# Substitutions in an antibody Fv against an Ignavibacteriota cupin

Target, a cupin from Ignavibacteriota (possibly a single domain of it): MYKVINVNNRIENGLEKEVKVLFENSRAEIALLTLRKNKTLVSHEVNVPIVIQCIAGIGELIIENGIEKKKLSLLPRTIIALEANVLHSIVSKPSVSLLLLKLSNAK

Starting Fv, with VH and VL each numbered sequentially: VH: EVQLVESGGGLVQPGGSLRLSCAASGFSISSNHITWVRQAPGKGLEWIGYIIYDDGKSYYASWAKSRSTISRDTSKNTVYLQMGSLRAEDMAVYYCARWNPRGNLKNDAWGQGTTVTVSS VL: AIRMTQSPSSFSASTGDRVTITCQASESLLFGVSWYQQKPGKAPKLLIYYNNNLHSGVPSRFSGSGSGTDFTLTISSLQPEDFATYYCAQLEMFLDEEDVFGGGTKVEIK

Backbone model:
Amino acid sequence: MYKVINVNNRIENGLEKEVKVLFENSRAEIALLTLRKNKTLVSHEVNVPIVIQCIAGIGELIIENGIEKKKLSLLPRTIIALEANVLHSIVSKPSVSLLLLKLSNAK
Amino acid sequence: EVQLVESGGGLVQPGGSLRLSCAASGFSISSNHITWVRQAPGKGLEWIGYIIYDDGKSYYASWAKSRSTISRDTSKNTVYLQMGSLRAEDMAVYYCARWNPRGNLKNDAWGQGTTVTVSS
Amino acid sequence: AIRMTQSPSSFSASTGDRVTITCQASESLLFGVSWYQQKPGKAPKLLIYYNNNLHSGVPSRFSGSGSGTDFTLTISSLQPEDFATYYCAQLEMFLDEEDVFGGGTKVEIK
């Protein structure tokens, strides 16, 4: 029917990388990703559309399009929607907490 | 055709060192990461480290960090693994593998491996 | 570092059997797992990435599932060429984090 999830809007002390899957069904996965100490998620792509919402802290998302790179700031309340197969990387500056929503077609 | 060819294996004394090469063809190491993995006789796969295409920085398993170096020569499309202070447990087949960031294809192509034997 | 516990370590099966191999991570994995097949004397071969995506050229009898910490590889009808050792591995994309393989599962002919 429905699920309520509350996330902390502050970044407490912890590991350089923390992942928590908050919700999952056949259409969507919601995860909380916290990066500290300038941790980097290397260039990669996801085969479904994703939405990235910055909850707390500061980070940078880098989109690669051929030889060009576009840098987008991740600040609280920033929402970035990526189409499937968009090559990107993320770095915390120095810490960032992100809500990640992966959108799938139901099978 | 995507290929990786490892070389430089052979017999090494305890306390010695090795330098392995991974020659890539059919793709560029300037747009793909390269992973080193080893397998001791009769054992499972063990990750050693990787080198990222972005700036050529390398990252290592904690057991390998103090005695291993992964480097590259982009003009030869070749990645290298150097490892010192060799022990009997380092006897293994050493593989390199491609990590293609397009499609999240980690270790989607492997070399045939090169064998390192450590003897007394 | 993350531990990947793979089970069973080995088992015997017959052609046509449905085979299920499990892999458990000590922590939730953002990108899930990849699965590899290795035959004696050969390098590993990628079968499945991102939990359930078949790599090019892999037969449809192979499938993967799971999320979070629990993952499975299924072979719906075992063929003679499927007798091999199978490895799971975390699909790690964070810099300066360790990649970890499961201990392997050997599928032997009964």

All structures and effects described here came from computation, and none from experiment.

## CDR-L1 and CDR-H2

The first step was VL L30V. The leucine lay against target V19 and L100, and its backbone made a hydrogen bond to target K102. With L30V in place, the binder was predicted to match the starting design. Valine kept only the contact with V19, while VH H33 gained contacts with target V42 and S43. Such gains may have offset the shorter reach. Leucine was retained.

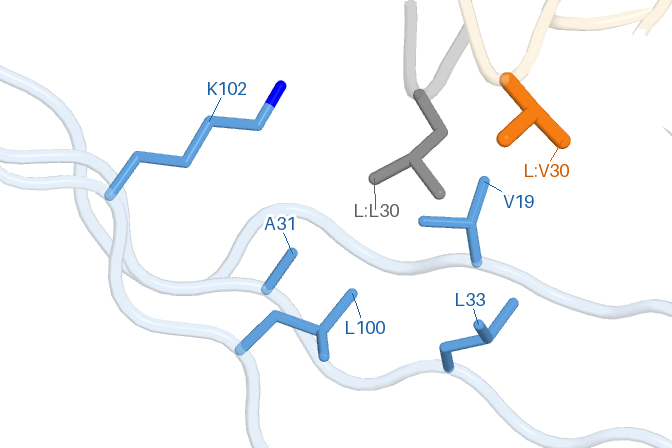
VL L30V beside target V19, A31, L33, L100 and K102, with the old side chain in gray, the new one in orange and target residues in blue. Throughout, dashed lines are the polar contacts of just the one model drawn; some don't hold up in repeat predictions, and the text doesn't count them.

VH K57N replaced a CDR-H2 lysine that had no consistent contact with the target. When introduced into the binder, it had no appreciable effect on predicted binding. Asparagine made no lasting contact either, so the position probably lay too far from the target for its charge to matter. The substitution was not kept.

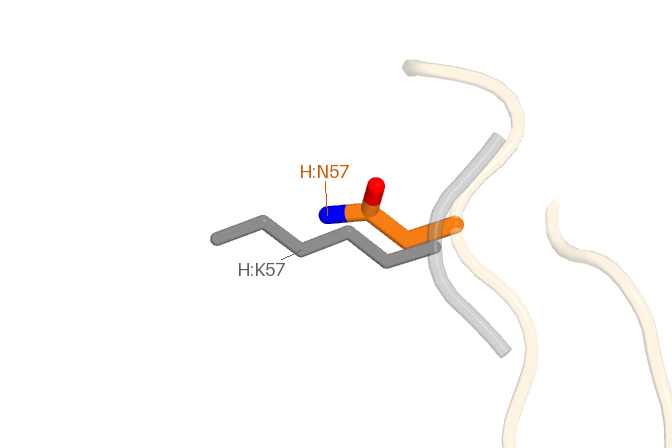
VH K57N, with no target residue near enough to be drawn.

VL F31L changed a phenylalanine that rested against target L41 and H44. With F31L introduced, the predicted affinity rose sharply. The leucine touched only H44, but neighbouring VL L30 now reached target L41, VL S28 met target V19, and VH H33 met target V42. VL E92 lost its salt bridge to target K17. The smaller, more flexible side chain may have let the surrounding loops settle closer to the hydrophobic surface. This became the best design so far.

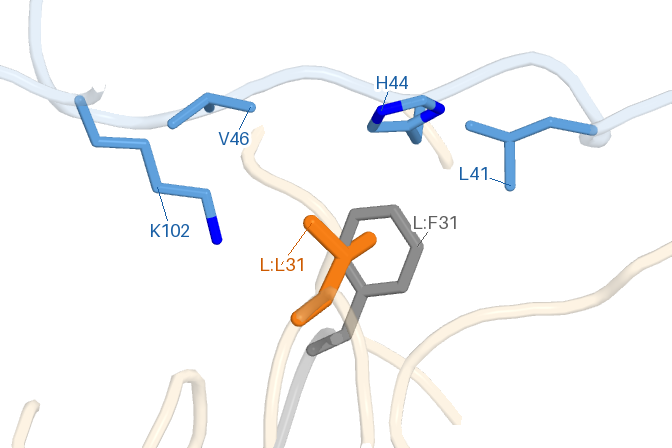
VL F31L among target L41, H44, V46 and K102.

## CDR-L3 beside target V42 and K39

VL M93A shortened a methionine that formed a backbone-to-backbone hydrogen bond with target V42 and also leaned on that residue. With M93A, the modelled binder held the target far less firmly than the best design so far. Alanine preserved the hydrogen bond but lost the packing, and the contacts of VH H33 with V42 and VL L30 with target L41 disappeared too. The long side chain probably helped support the surrounding interface, and it stayed.

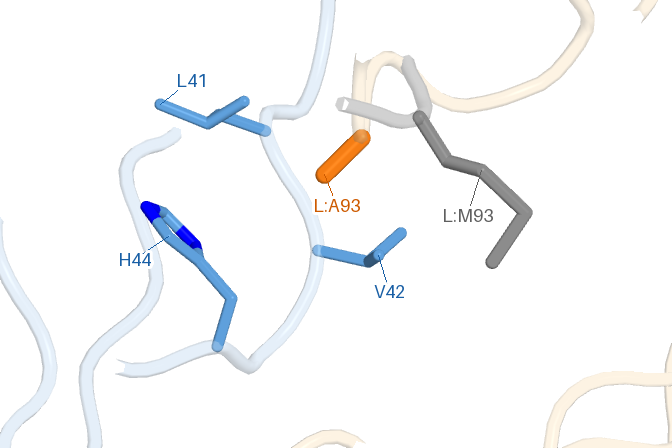
VL M93A next to target L41, V42 and H44.

VL E97D altered a glutamate that lay along target K39 and formed a salt bridge with it, while sitting near the like charge of target E16. Predicted binding moved neither up nor down. Aspartate bridged to both target K17 and K39, suggesting that a shorter acid could serve this pair of lysines equally well. Glutamate was retained.

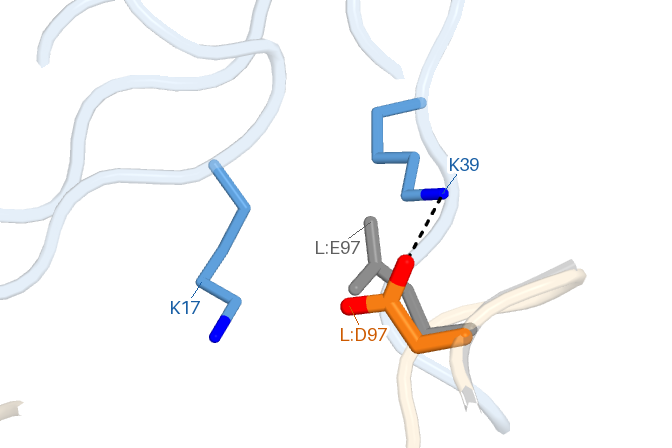
VL E97D with target K17 and K39.

VL E97A replaced the same glutamate, the partner of target K39, with a methyl side chain. The prediction was a much worse binder. Alanine had no stable contact with the target. VL D96 took up a salt bridge to K39 but also came near target E16, and VL E27 lost its bridge to target K17. The neighbouring acid apparently could not stand in for one at position 97, and the substitution was dropped.

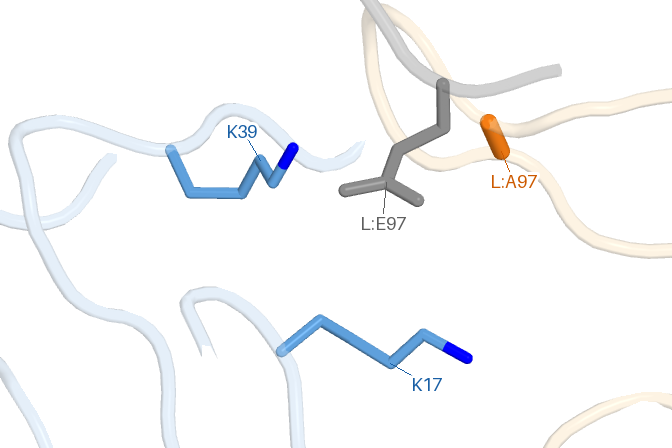
VL E97A with target K17 and K39.

VL E97Y put an aromatic ring where the glutamate had paired with target K39. With it in place, the binder was predicted to fall far short of the best design so far. Tyrosine lay against target K17 but offered nothing to K39. Since both a small and a large neutral residue fared poorly while aspartate was tolerated, negative charge seemed to be what this position needed. Glutamate again stayed.

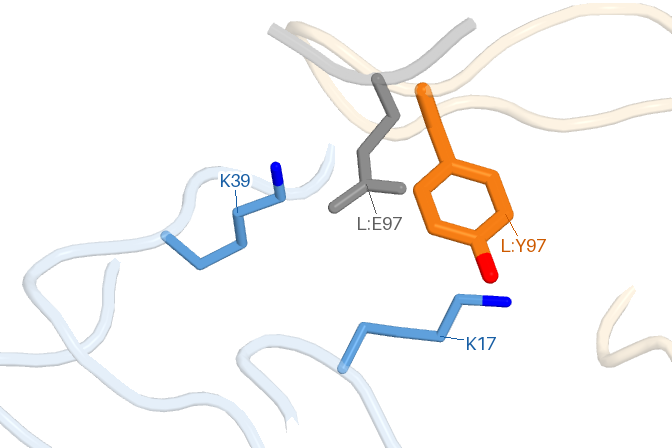
VL E97Y with target K17 and K39.

## The VH side of target V42

VH H33Y exchanged a CDR-H1 histidine that was in contact with target V42. When introduced, it improved predicted binding. Tyrosine kept that contact and added a hydrogen bond to the backbone of target S43, and VH N104 came against target H44. VL M93 no longer packed against V42, and VL L95 lost a backbone hydrogen bond to target K39. The longer ring probably suited the site because it could cover the valine while its hydroxyl reached the main chain. The design carrying VL F31L + VH H33Y became the best design so far.

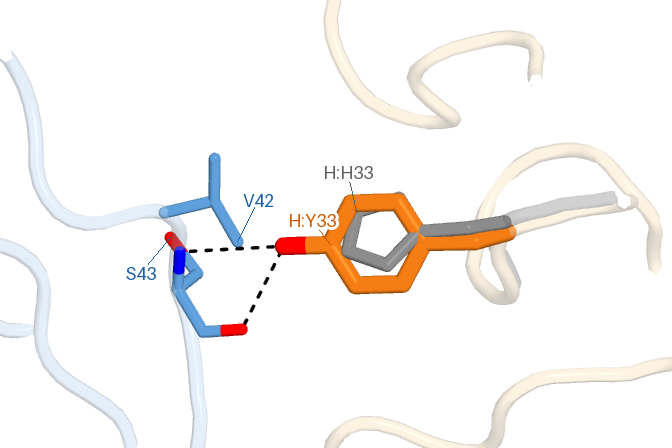
VH H33Y alongside target V42 and S43.

VH Y50K replaced a tyrosine that only grazed target V42. With Y50K introduced, the computed affinity fell. Lysine found no regular partner on the target, and the contacts of VH N104 with target H44 and VL F94 with target L33 were lost. The ring may have supported neighbouring binder residues in a way that a flexible, charged chain could not. Tyrosine was retained.

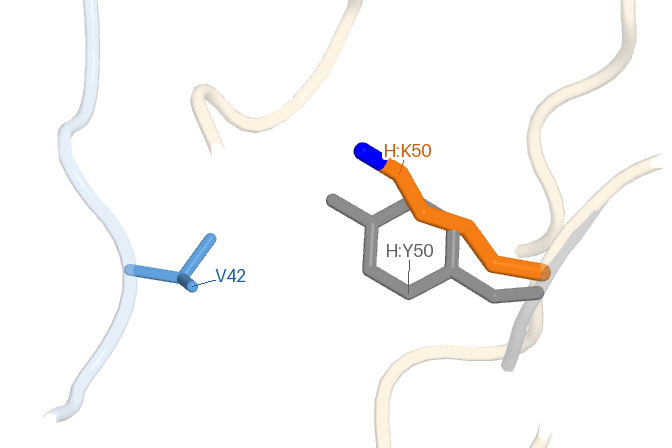
VH Y50K near target V42.

## CDR-L3 and CDR-H2 around target T40 and V42

VL M93A was tried again, now alongside VH Y33, where the methionine's only contact was its backbone hydrogen bond with target V42. The binder was predicted to hold the target less firmly. Alanine kept the bond and nothing else changed, so the contacts did not explain the loss. A role for methionine in shaping CDR-L3 would fit both attempts, and it was kept.

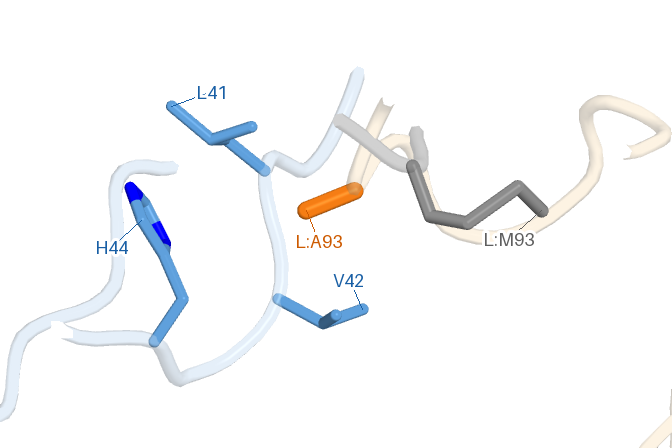
VL M93A in the VH Y33 background, with target L41, V42 and H44.

VL E97D was also repeated in this background, where the glutamate still paired with target K39 and sat near target E16. The predicted effect on binding was essentially nil. Aspartate again bridged target K17 and K39, while VL E27 lost its own bridge to K17. This supported the view that charge mattered more than length at position 97. The best design so far was unchanged.

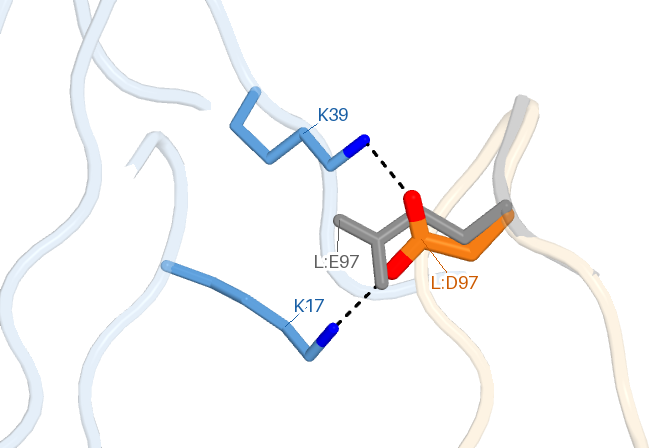
VL E97D in the VH Y33 background, with target K17 and K39.

VH Y50R placed arginine at the tyrosine that lightly brushed target V42. The result was a far worse binder in the prediction. Arginine made no persistent target contact, VH Y33 lost its hold on both target V42 and S43, and VH Y53 lost a hydrogen bond to target E64. Like lysine, arginine probably fitted badly beside a hydrophobic patch and unsettled the residues around it. It was not carried forward.

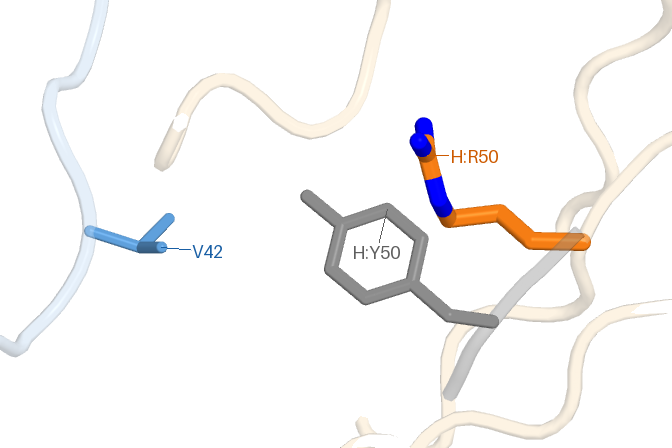
VH Y50R near target V42.

VL L95V shortened a leucine that touched target T40 and V42 and shared a backbone hydrogen bond with T40. With L95V in place, the binder was expected to perform on a par with the best design so far. Valine reproduced all of these contacts, so either branched hydrophobic residue seemed sufficient. Leucine remained.

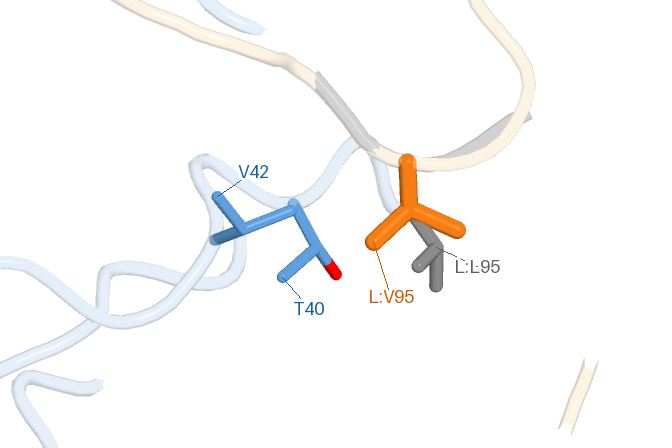
VL L95V against target T40 and V42.

## Around target V46, K17 and E45

VL Y50K changed a CDR-L2 tyrosine that rested on target V46. Introducing it impaired predicted binding. Lysine gave up that contact and brought a positive charge close to target K102, and VL N53 lost its hydrogen bond to target N47. Repulsion and lost hydrophobic contact probably both contributed. Tyrosine was retained.

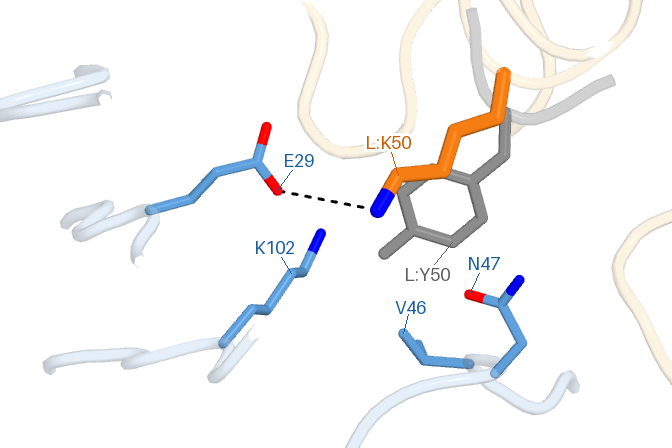
VL Y50K among target E29, V46, N47 and K102.

VL F94N replaced a phenylalanine nestled among target K17, L33, L35, K39 and L41. With F94N introduced, the predicted affinity fell steeply. Asparagine still touched K17, K39 and L41 but no longer reached L33 or L35, and VH W99 lost contact with target V42. A small polar amide was presumably a poor filling for a pocket lined by leucines and the aliphatic stems of lysines. Phenylalanine stayed.

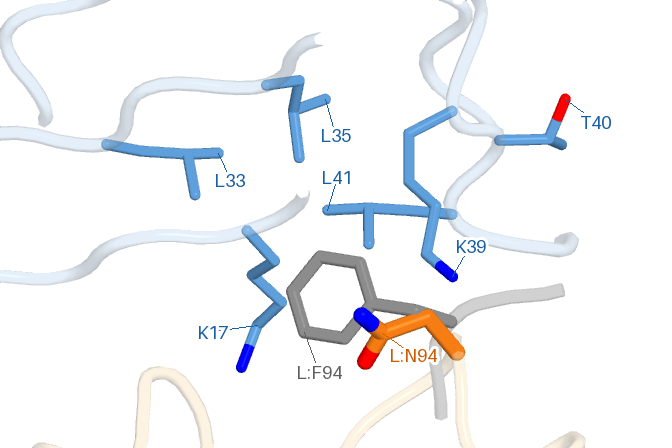
VL F94N among target K17, L33, L35, K39, T40 and L41.

VL E27M exchanged a CDR-L1 glutamate that formed a salt bridge with target K17. With E27M, the modelled binder held the target about as firmly as before. Methionine made only glancing contact with target L15, while VL E97 moved against K17. The bridge from position 27 therefore appeared dispensable, unlike the one from position 97. The substitution was not adopted.

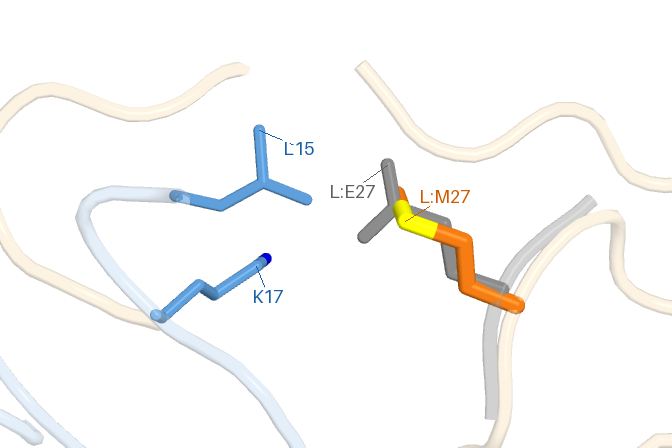
VL E27M near target L15 and K17.

VH P101F replaced a CDR-H3 proline that touched target L87 and made a backbone-to-backbone hydrogen bond with target E45. Predicted binding went sharply downward. Phenylalanine contacted target S43 and L87, but the position lost its hydrogen bond, and VH N104 traded its contact with target H44 for a bond to the E45 backbone. Proline's rigid ring probably held the loop in a shape that matched this stretch of the target, and it was kept.

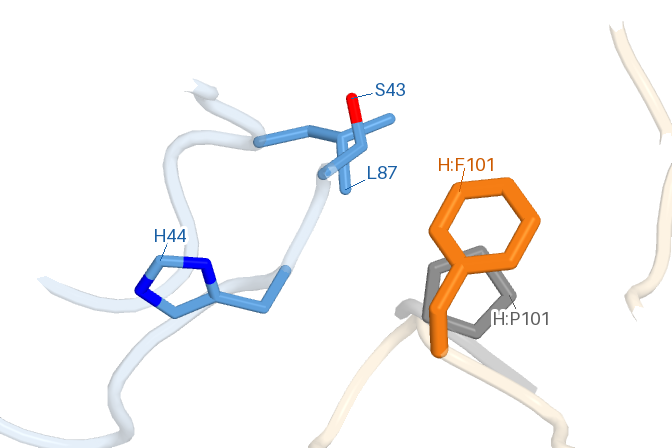
VH P101F beside target S43, H44 and L87.

## What the target favors

The best design overall carried VL F31L + VH H33Y and was predicted to bind far better than the starting Fv, with a confidently modelled interface.

Final Fv: VH: EVQLVESGGGLVQPGGSLRLSCAASGFSISSNYITWVRQAPGKGLEWIGYIIYDDGKSYYASWAKSRSTISRDTSKNTVYLQMGSLRAEDMAVYYCARWNPRGNLKNDAWGQGTTVTVSS VL: AIRMTQSPSSFSASTGDRVTITCQASESLLLGVSWYQQKPGKAPKLLIYYNNNLHSGVPSRFSGSGSGTDFTLTISSLQPEDFATYYCAQLEMFLDEEDVFGGGTKVEIK

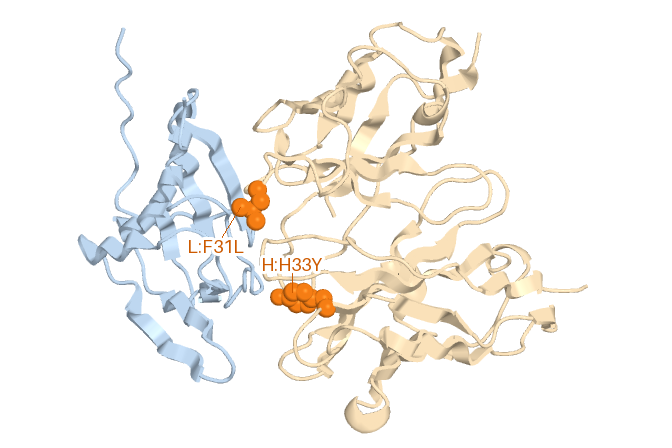
The final complex, with the target in pale blue, the binder in pale orange and the side chains that differ from the start as orange spheres.

The predictions favored a binder that followed the target loop from K39 to N47, combining hydrophobic packing with main-chain hydrogen bonds from VL M93, VL L95 and VH P101. They favored a large hydrophobic ring at VL 94 for the pocket at target L33, L35 and L41, and an acid of either length at VL 97 for target K39. Leucine was preferred to phenylalanine at VL 31 beside target H44, and tyrosine to histidine at VH 33, where it reached both target V42 and S43. Methionine at VL 93, proline at VH 101 and tyrosine at position 50 of both chains were worth preserving, even where their direct contacts looked modest.

The predictions disfavored a positive charge at either position 50, a neutral residue at VL 97, a small polar one at VL 94, alanine at VL 93 and phenylalanine at VH 101. They left room for valine at VL 30 or VL 95, methionine at VL 27 and asparagine at VH 57, each tried singly.